Biochemist: This site sets acidic and basic side chains among aromatic and aliphatic ones, so a binder has to manage charge while covering nonpolar surface. The target is a heavy-metal-associated domain-containing protein from Chitinophaga, and the binder is an antibody Fv.

Target sequence: MKNQIFNVPTMKSAHCQATVTKAIEAVEGAGIQHIGPGTVTVTLASDDLQETVFTAIEKAGYRVHLNEQ

Starting design: VH: QVQLQQSGAELARPGASVKLSCKASGYTFTDYFINWVKQRTGQGLEWIGEIYPEDGDAYYNEKFKGKATLTADKSSSTAYMQLSSLTSEDSAVYFCTREYFIQGRPEYGLDYWGQGTLVTVSA VL: QAVVTQESALTTSPGETVTLTCRSSTGAADDEYLGNWVQEKPDHLFTGLIGGGFNRRPGVPARFSGSLIGDKAALTITGAQTEDEAIYFCALRHLGVLVFGGGTKLTVL

A model of the two together, with the target as the first chain:
């Protein structure tokens, strides 16, 4: 299990956060540790899920950047 | 209408720094990313990085980390790029461009571009 | 590291339909992140044409359209005009990194 921070600058509202939450929860092996305006921390069952989650957030319509932590 | 007005040409010596500006007008500055792009003579385009002026957070192409620093001033609707430790490899035309990003609305990509700022680095 | 490939040059004639293509070495075919098309005219006059989701910017002539053809982004000019002679860059974003193609020089004769 690894925690990965994703910066999602265009995700500010509660609606945006809910949309991103649904996208992440659809990824098997990913869970949300924390979500707030512009940032989500995701618990990943394996390292290869990082790109899957990144892509899921992008497909939900949000700009995503990785935080190196 | 939408306009990105860039600062004038820079002539600099190796090792110096320059700070380029990009003044936005005709739209809500804090709603859009500003991307910076490098074009060397006879070469293609290189993405330097982007800044989201609403929060001031900048994101860089790894190649330009330590070379470029992106900032934005919301009160003047102006984005800045500082280039440090200049070498002849930094001689190029530098563009700012707005990236339209919407949630549930049409996206127009890198829709408006500044006119470019020529930076010449010579001994 | 992603590499974005475009035709280096294409020639067409006024009234013809021409298609420029753009391919990522990563094989990304997701239309949300393909198909940013930008036109460069002399001297360094850049204009955005098509964005993500193949959306044409208001004010761009309707003869320009974007699409996805297999794993490639495509810019189609239906009924090319002499003023369309320019260099066309595509841009693809892969894992947050924006990458430009090498540009296609379009000649209209």
């Amino acid at each position: 299990m690894k925690n990965q921070i994703f910066n999602v600058p265009t995700m500010k509202s509660a609606h945006c956060q809910a949309t991103v939450t649904k996208a992440i929860e659809a990824v098997e092996g990913a869970g949300i540790q924390h979500i707030g305006p512009g940032t989500v921390t995701v618990t990943l069952a394996s390292d290869d899920l990082q790109e899957t989650v990144f892509t899921a957030i992008e497909k939900a319509g949000y700009r995503v950047h990785l935080n190196e932590q | 209408q939408v306009q990105l007005q860039q600062s004038g040409a820079e002539l600099a010596r190796p090792g110096a720094s320059v700070k380029l500006s990009c003044k936005a007008s005709g739209y809500t500055f804090t709603d859009y990313f500003i991307n910076w792009v490098k074009q060397r003579t006879g070469q293609g385009l290189e993405w330097i990085g982007e800044i989201y002026p609403e929060d001031g957070d900048a994101y860089y192409n790894e190649k330009f980390k330590g070379k470029a620093t992106l900032t934005a001033d919301k009160s003047s609707s102006t984005a800045y790029m500082q280039l440090s430790s200049l070498t002849s490899e930094d001689s190029a035309v530098y563009f700012c461009t707005r990236e339209y990003f919407i949630q549930g609305r049409p996206e127009y990509g890198l829709d408006y571009w500044g006119q470019g700022t020529l930076v010449t680095v010579s001994a | 590291q992603a590499v974005v490939t475009q035709e280096s040059a294409l020639t067409t004639s006024p009234g013809e339909t021409v298609t420029l293509t753009c391919r990522s070495s990563t094989g990304a075919a997701d239309d949300e992140y393909l198909g940013n098309w930008v036109q460069e005219k002399p001297d360094h006059l850049f204009t955005g044409l098509i964005g993500g989701g193949f959306n044409r910017r208001p004010g761009v002539p309707a003869r320009f359209s974007g699409s996805l053809i297999g794993d490639k982004a495509a810019l189609t000019i239906t009924g090319a005009q002499t003023e369309d002679e320019a260099i066309y860059f595509c841009a693809l974003r892969h894992l947050g990194v924006l990458v430009f193609g090498g540009g296609t020089k379009l000649t209209v004769l």

Structural biologist: Structures and outcomes alike come from calculations on the interface, and none is measured. H: and L: mark the heavy and light chains, each numbered sequentially, and unprefixed residues belong to the target.

Biochemist: The first mutant combines H:F33W, H:Y59W and H:F101D. What do the old rings touch?

Structural biologist: H:F33 lies against P9, T10 and R63, H:Y59 against H65, and H:F101 against T10, Y62 and R63. Predicted affinity decreases, and no reliable pose emerges. Bulkier rings may crowd the site, or aspartate may replace a packing surface poorly, but the edits cannot be separated.

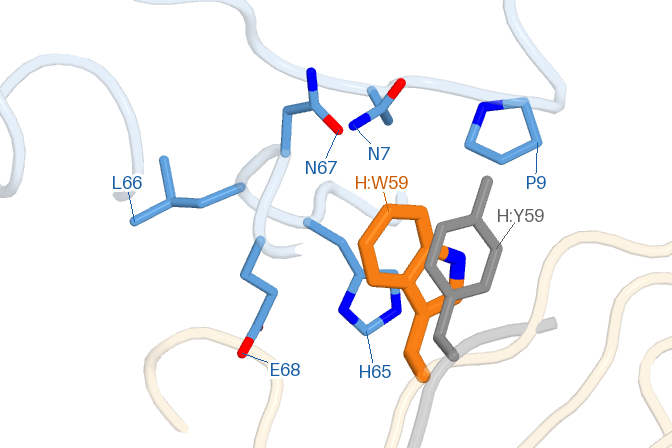
H:Y59W near N7, P9 and H65, with the old side chain gray, the new one orange and target residues blue. Dashes in these pictures mark polar contacts in a single prediction; the text follows the consensus of the predictions, so the two can differ.

Biochemist: What about H:F33Y alone, adding a hydroxyl to the ring on P9, T10 and R63?

Structural biologist: Predicted affinity is about the same. Tyrosine keeps R63 and both packs against and hydrogen-bonds to H65, but gives up P9 and T10. That looks like an even trade, and the start remains the working design.

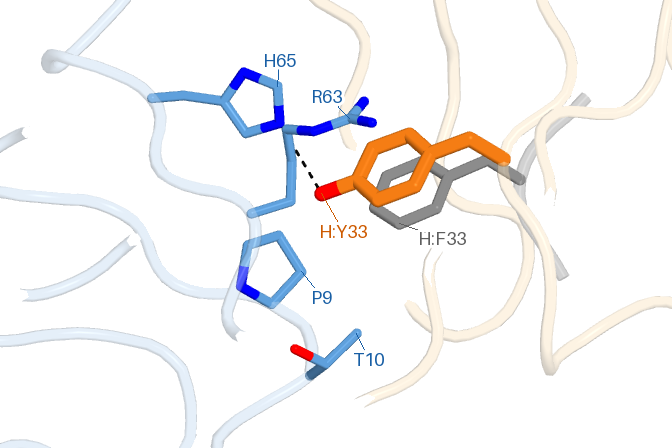
H:F33Y with P9, T10, R63 and H65.

Biochemist: Suppose H:F33Q removes that ring, alongside L:Y33W and L:L95I.

Structural biologist: L:Y33 rests on E58 and hydrogen-bonds to its backbone, while L:L95 covers E51 and F54. Predicted binding hardly changes, so the edits are not kept. The glutamine only grazes R63, the tryptophan finds no lasting contact, and H:E54 loses its salt bridge to K12. However, isoleucine keeps E51 and F54 and adds L66, H:Y52 hydrogen-bonds to H65, and H:Y59 packs and hydrogen-bonds with Q69. The gains may offset the losses.

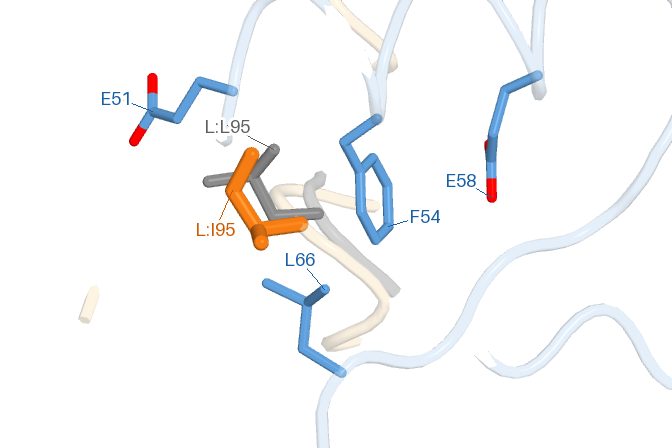
L:L95I with E51, F54, E58 and L66.

Biochemist: How does H:E50L fare with H:I102S and L:D30Q?

Structural biologist: H:E50 lies against R63, forms a salt bridge with it and hydrogen-bonds to H65. H:I102 just brushes G61, as L:D30 does K59. The combination is predicted to destabilize the complex, and its placement becomes uncertain. Leucine can make neither of the glutamate's polar bonds, which makes it the leading suspect, though it is not isolated.

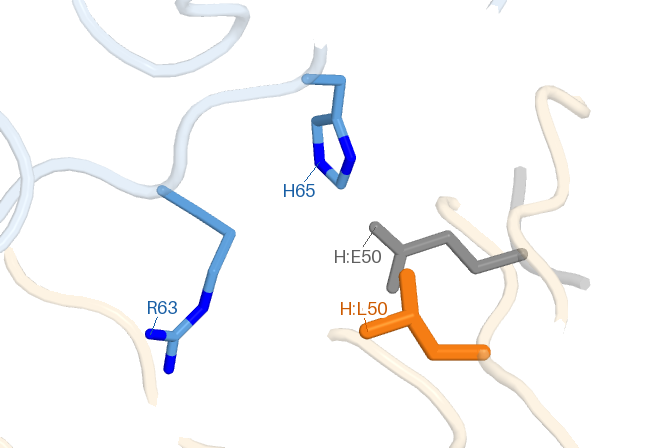
H:E50L with R63 and H65.

Biochemist: And H:E50Y with H:F101L and L:Y33D? Those change the glutamate at R63, the ring beside Y62 and the tyrosine on E58.

Structural biologist: Predicted binding is weaker, again without a dependable pose. Each edit offers a possible cause: tyrosine cannot balance the charge of R63, leucine lacks a flat aromatic face, and aspartate could repel E58.

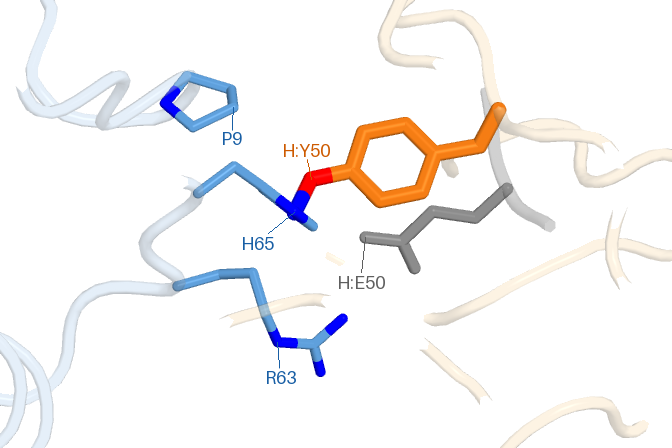
H:E50Y with P9, R63 and H65.

Biochemist: Take H:F101R by itself, replacing the ring that spans T10, Y62 and R63.

Structural biologist: Predicted affinity is lower, and the binding geometry is unresolved. A positive charge beside R63 is probably unwelcome. Mutants with aspartate or leucine here also lose ground, albeit with other edits present, so the common factor may be loss of the ring.

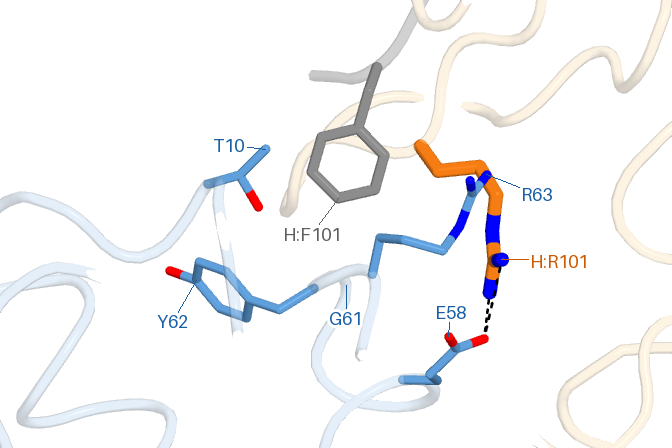
H:F101R with T10, E58, G61, Y62 and R63.

Biochemist: What happens with H:E54K, H:Y100E and H:Q103E?

Structural biologist: H:E54 pairs with K12, H:Y100 has no consistent target contact, and H:Q103 packs against and hydrogen-bonds to Y62. Predicted affinity stays roughly level, and the working design stands. Neither H:K54 nor H:E100 holds onto the target, H:E103 lies against C16, and H:F101 slips off R63. The K12 salt bridge seems dispensable in this combination, perhaps because water competes well for exposed charges.

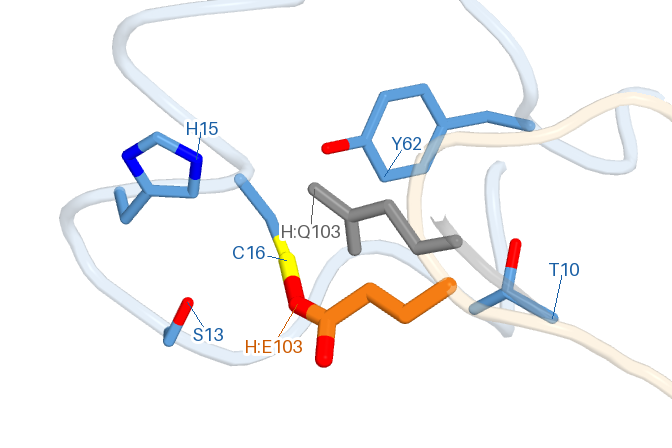
H:Q103E with T10, S13, H15, C16 and Y62.

Biochemist: Now L:Y33R alone, at the tyrosine that packs on E58 and bonds to its backbone?

Structural biologist: Predicted affinity increases, and this becomes the working design. The arginine itself makes no persistent target contact, although H:Q103 gains packing on G61 and L:E32 on T55. A positive charge may suit an acidic loop facing E58, but the contacts do not establish that.

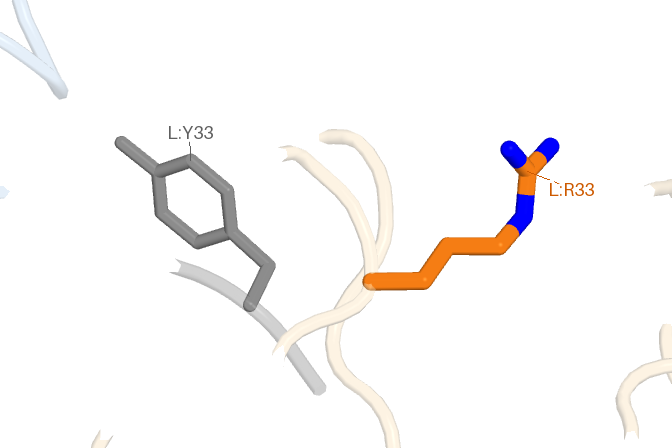
L:Y33R, with the old binder laid onto the new pose and no target residue close enough to be drawn.

Biochemist: On that background, what do H:Y52I, H:E99K and L:G96T do?

Structural biologist: H:Y52 covers P9 and T10, H:E99 forms a salt bridge with R63, and L:G96 lightly touches F54, E58, V64 and H65. Predicted affinity decreases sharply, with no trustworthy pose. Lysine would turn attraction to R63 into repulsion, threonine may not fit where glycine does, and isoleucine removes a ring from the proline. Any of these could contribute.

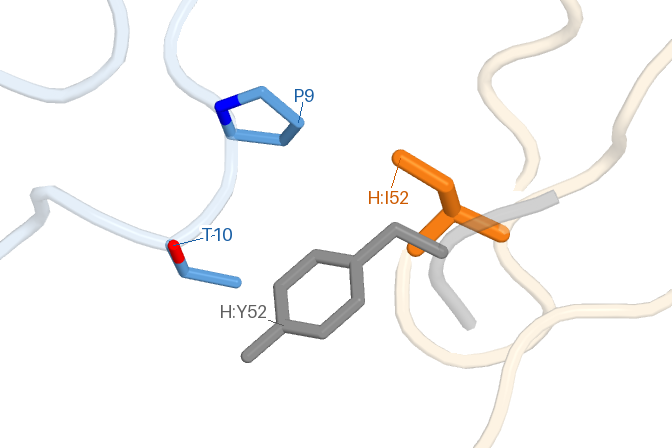
H:Y52I with P9 and T10.

Biochemist: H:E99Q keeps nearly the same shape at that salt bridge to R63, without the charge. What follows?

Structural biologist: The edit is predicted to destabilize the complex, and the model cannot settle on an arrangement. Since glutamine can still hydrogen-bond, the negative charge itself probably matters. That also fits the lysine mutant.

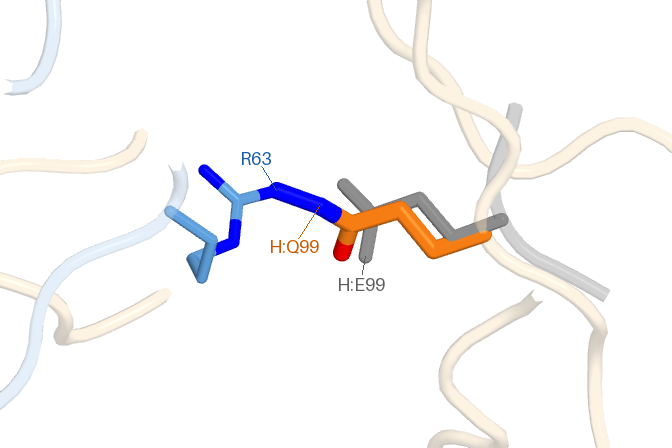
H:E99Q with R63.

Biochemist: How does H:F33Y behave with L:R33 in place? The phenylalanine still contacts P9, T10 and R63.

Structural biologist: Predicted binding is essentially unchanged, so phenylalanine stays. Tyrosine keeps R63 and hydrogen-bonds to H65, while H:F101 gains E58. But the packing on P9 and T10 goes, as does the bond from H:E50 to H65. The hydroxyl appears simply to replace an existing partner of the histidine.

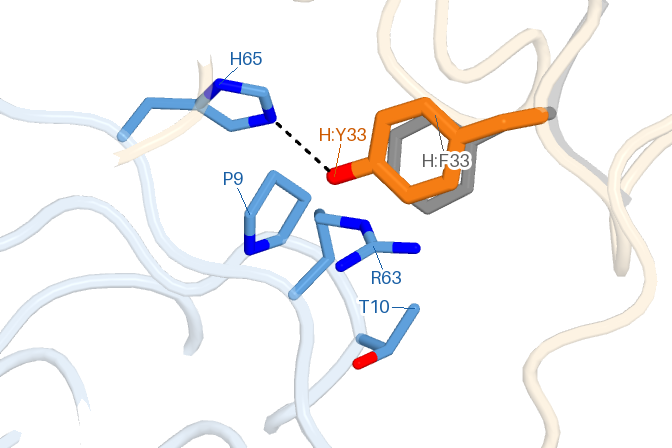
H:F33Y with P9, T10, R63 and H65.

Biochemist: What about L:G96R, at the glycine skimming F54, E58, V64 and H65?

Structural biologist: Predicted binding is much weaker, and no convincing pose is found. There may be no room for a side chain so close to the target, or the loop may need the backbone angles that glycine allows. Either would also fit the threonine mutant.

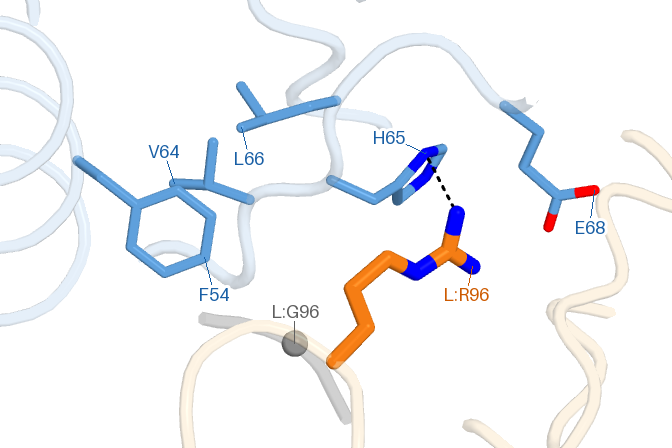
L:G96R with F54, V64, H65, L66 and E68.

Biochemist: And H:D57S? That aspartate has no regular contact with the target.

Structural biologist: Predicted affinity is much higher, and the edit joins L:Y33R in the working design. Serine makes only a glancing contact with P9, too little to explain so large a change. Perhaps a small neutral residue costs less to strip of water beside the proline, or relieves repulsion within an acidic CDR-H2.

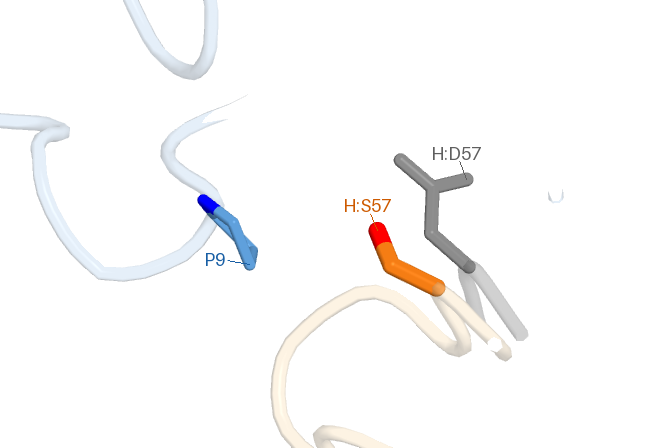
H:D57S with P9.

Biochemist: What does H:Q103G do from there?

Structural biologist: In this working design, the glutamine packs against G61 and Y62 and hydrogen-bonds to the backbone of A60. With glycine, predicted affinity is lower. Only faint contact with G61 and Y62 remains, although L:E32 gains packing on K59. Lost side-chain contact or a floppier loop could be responsible. The earlier glutamate mutant, which keeps a side chain of similar size, is compatible with both.

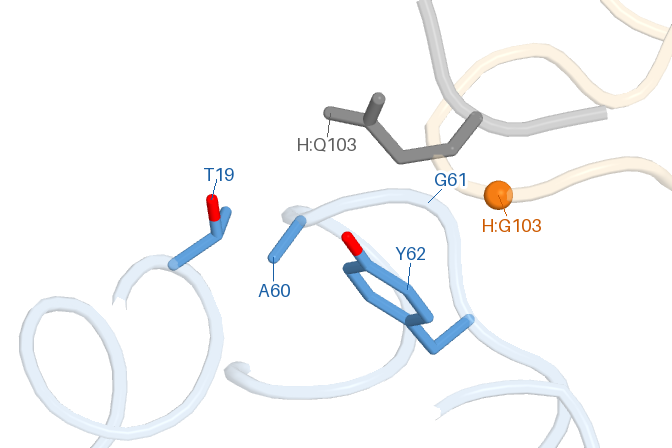
H:Q103G with T19, A60, G61 and Y62.

Biochemist: How about H:Y59F together with L:D31I and L:N55R?

Structural biologist: H:Y59 now lies across N7, P9 and H65, while neither light-chain residue has a stable target contact. The set is predicted to stabilize the complex, and it is carried forward. Phenylalanine keeps the same partners, and L:I31 and L:R55 stay out of steady contact. Elsewhere, L:R33 forms a salt bridge with E58, H:F101 packs on E58 and H:E50 on H65, while H:Q103 lets go of A60, G61 and Y62. A less negative light chain may sit better against the helix bearing E58, but no individual edit can take the credit.

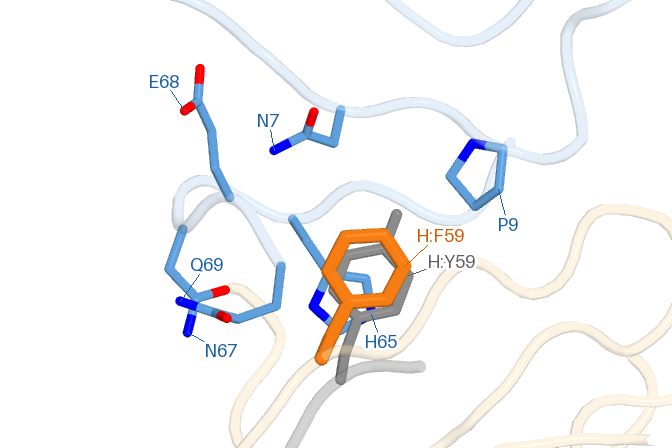
H:Y59F with N7, P9, H65, N67, E68 and Q69.

Biochemist: Which design is best overall?

Structural biologist: That last one, carrying L:Y33R, H:D57S, H:Y59F, L:D31I and L:N55R. Its predicted binding is far stronger than that of the start, and its interface is modelled with confidence.

Final design: VH: QVQLQQSGAELARPGASVKLSCKASGYTFTDYFINWVKQRTGQGLEWIGEIYPEDGSAFYNEKFKGKATLTADKSSSTAYMQLSSLTSEDSAVYFCTREYFIQGRPEYGLDYWGQGTLVTVSA VL: QAVVTQESALTTSPGETVTLTCRSSTGAADIERLGNWVQEKPDHLFTGLIGGGFRRRPGVPARFSGSLIGDKAALTITGAQTEDEAIYFCALRHLGVLVFGGGTKLTVL

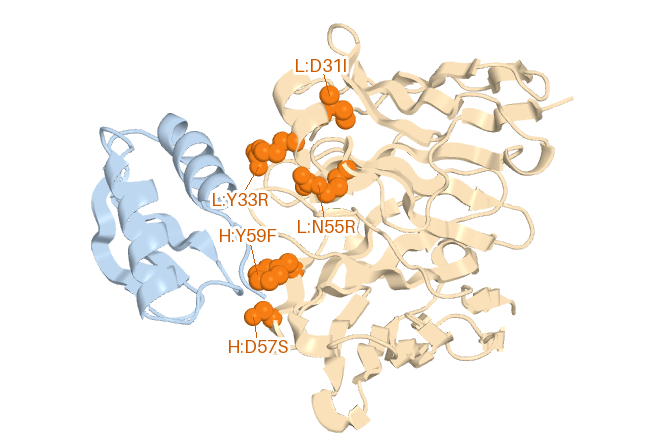
The whole final complex, with the target pale blue, the binder pale orange and side chains that differ from the start as orange spheres.

Biochemist: So what does this target want from a binder?

Structural biologist: The predictions favor acidic partners for R63, most clearly H:E99 and probably H:E50, which also bonds to H65. Around them they favor aromatic rings: H:F101 across E58, G61, Y62 and R63, H:Y52 on P9 and T10, and H:F59 on N7, P9 and H65. H:F33 is more tolerant, with tyrosine doing about as well. H:E54 and H:D55 pair with K12, although the H:E54 bridge appears optional.

Along the helix, they favor an aliphatic side chain like L:L95 on E51 and F54, and arginine at L:33, which ends up paired with E58 while L:L34 packs alongside. Small, neutral serine is preferred to aspartate at H:57, despite making little contact. The predictions argue against removing the negative charge facing R63, replacing H:F101 with arginine, enlarging L:G96 or trimming H:Q103 to glycine.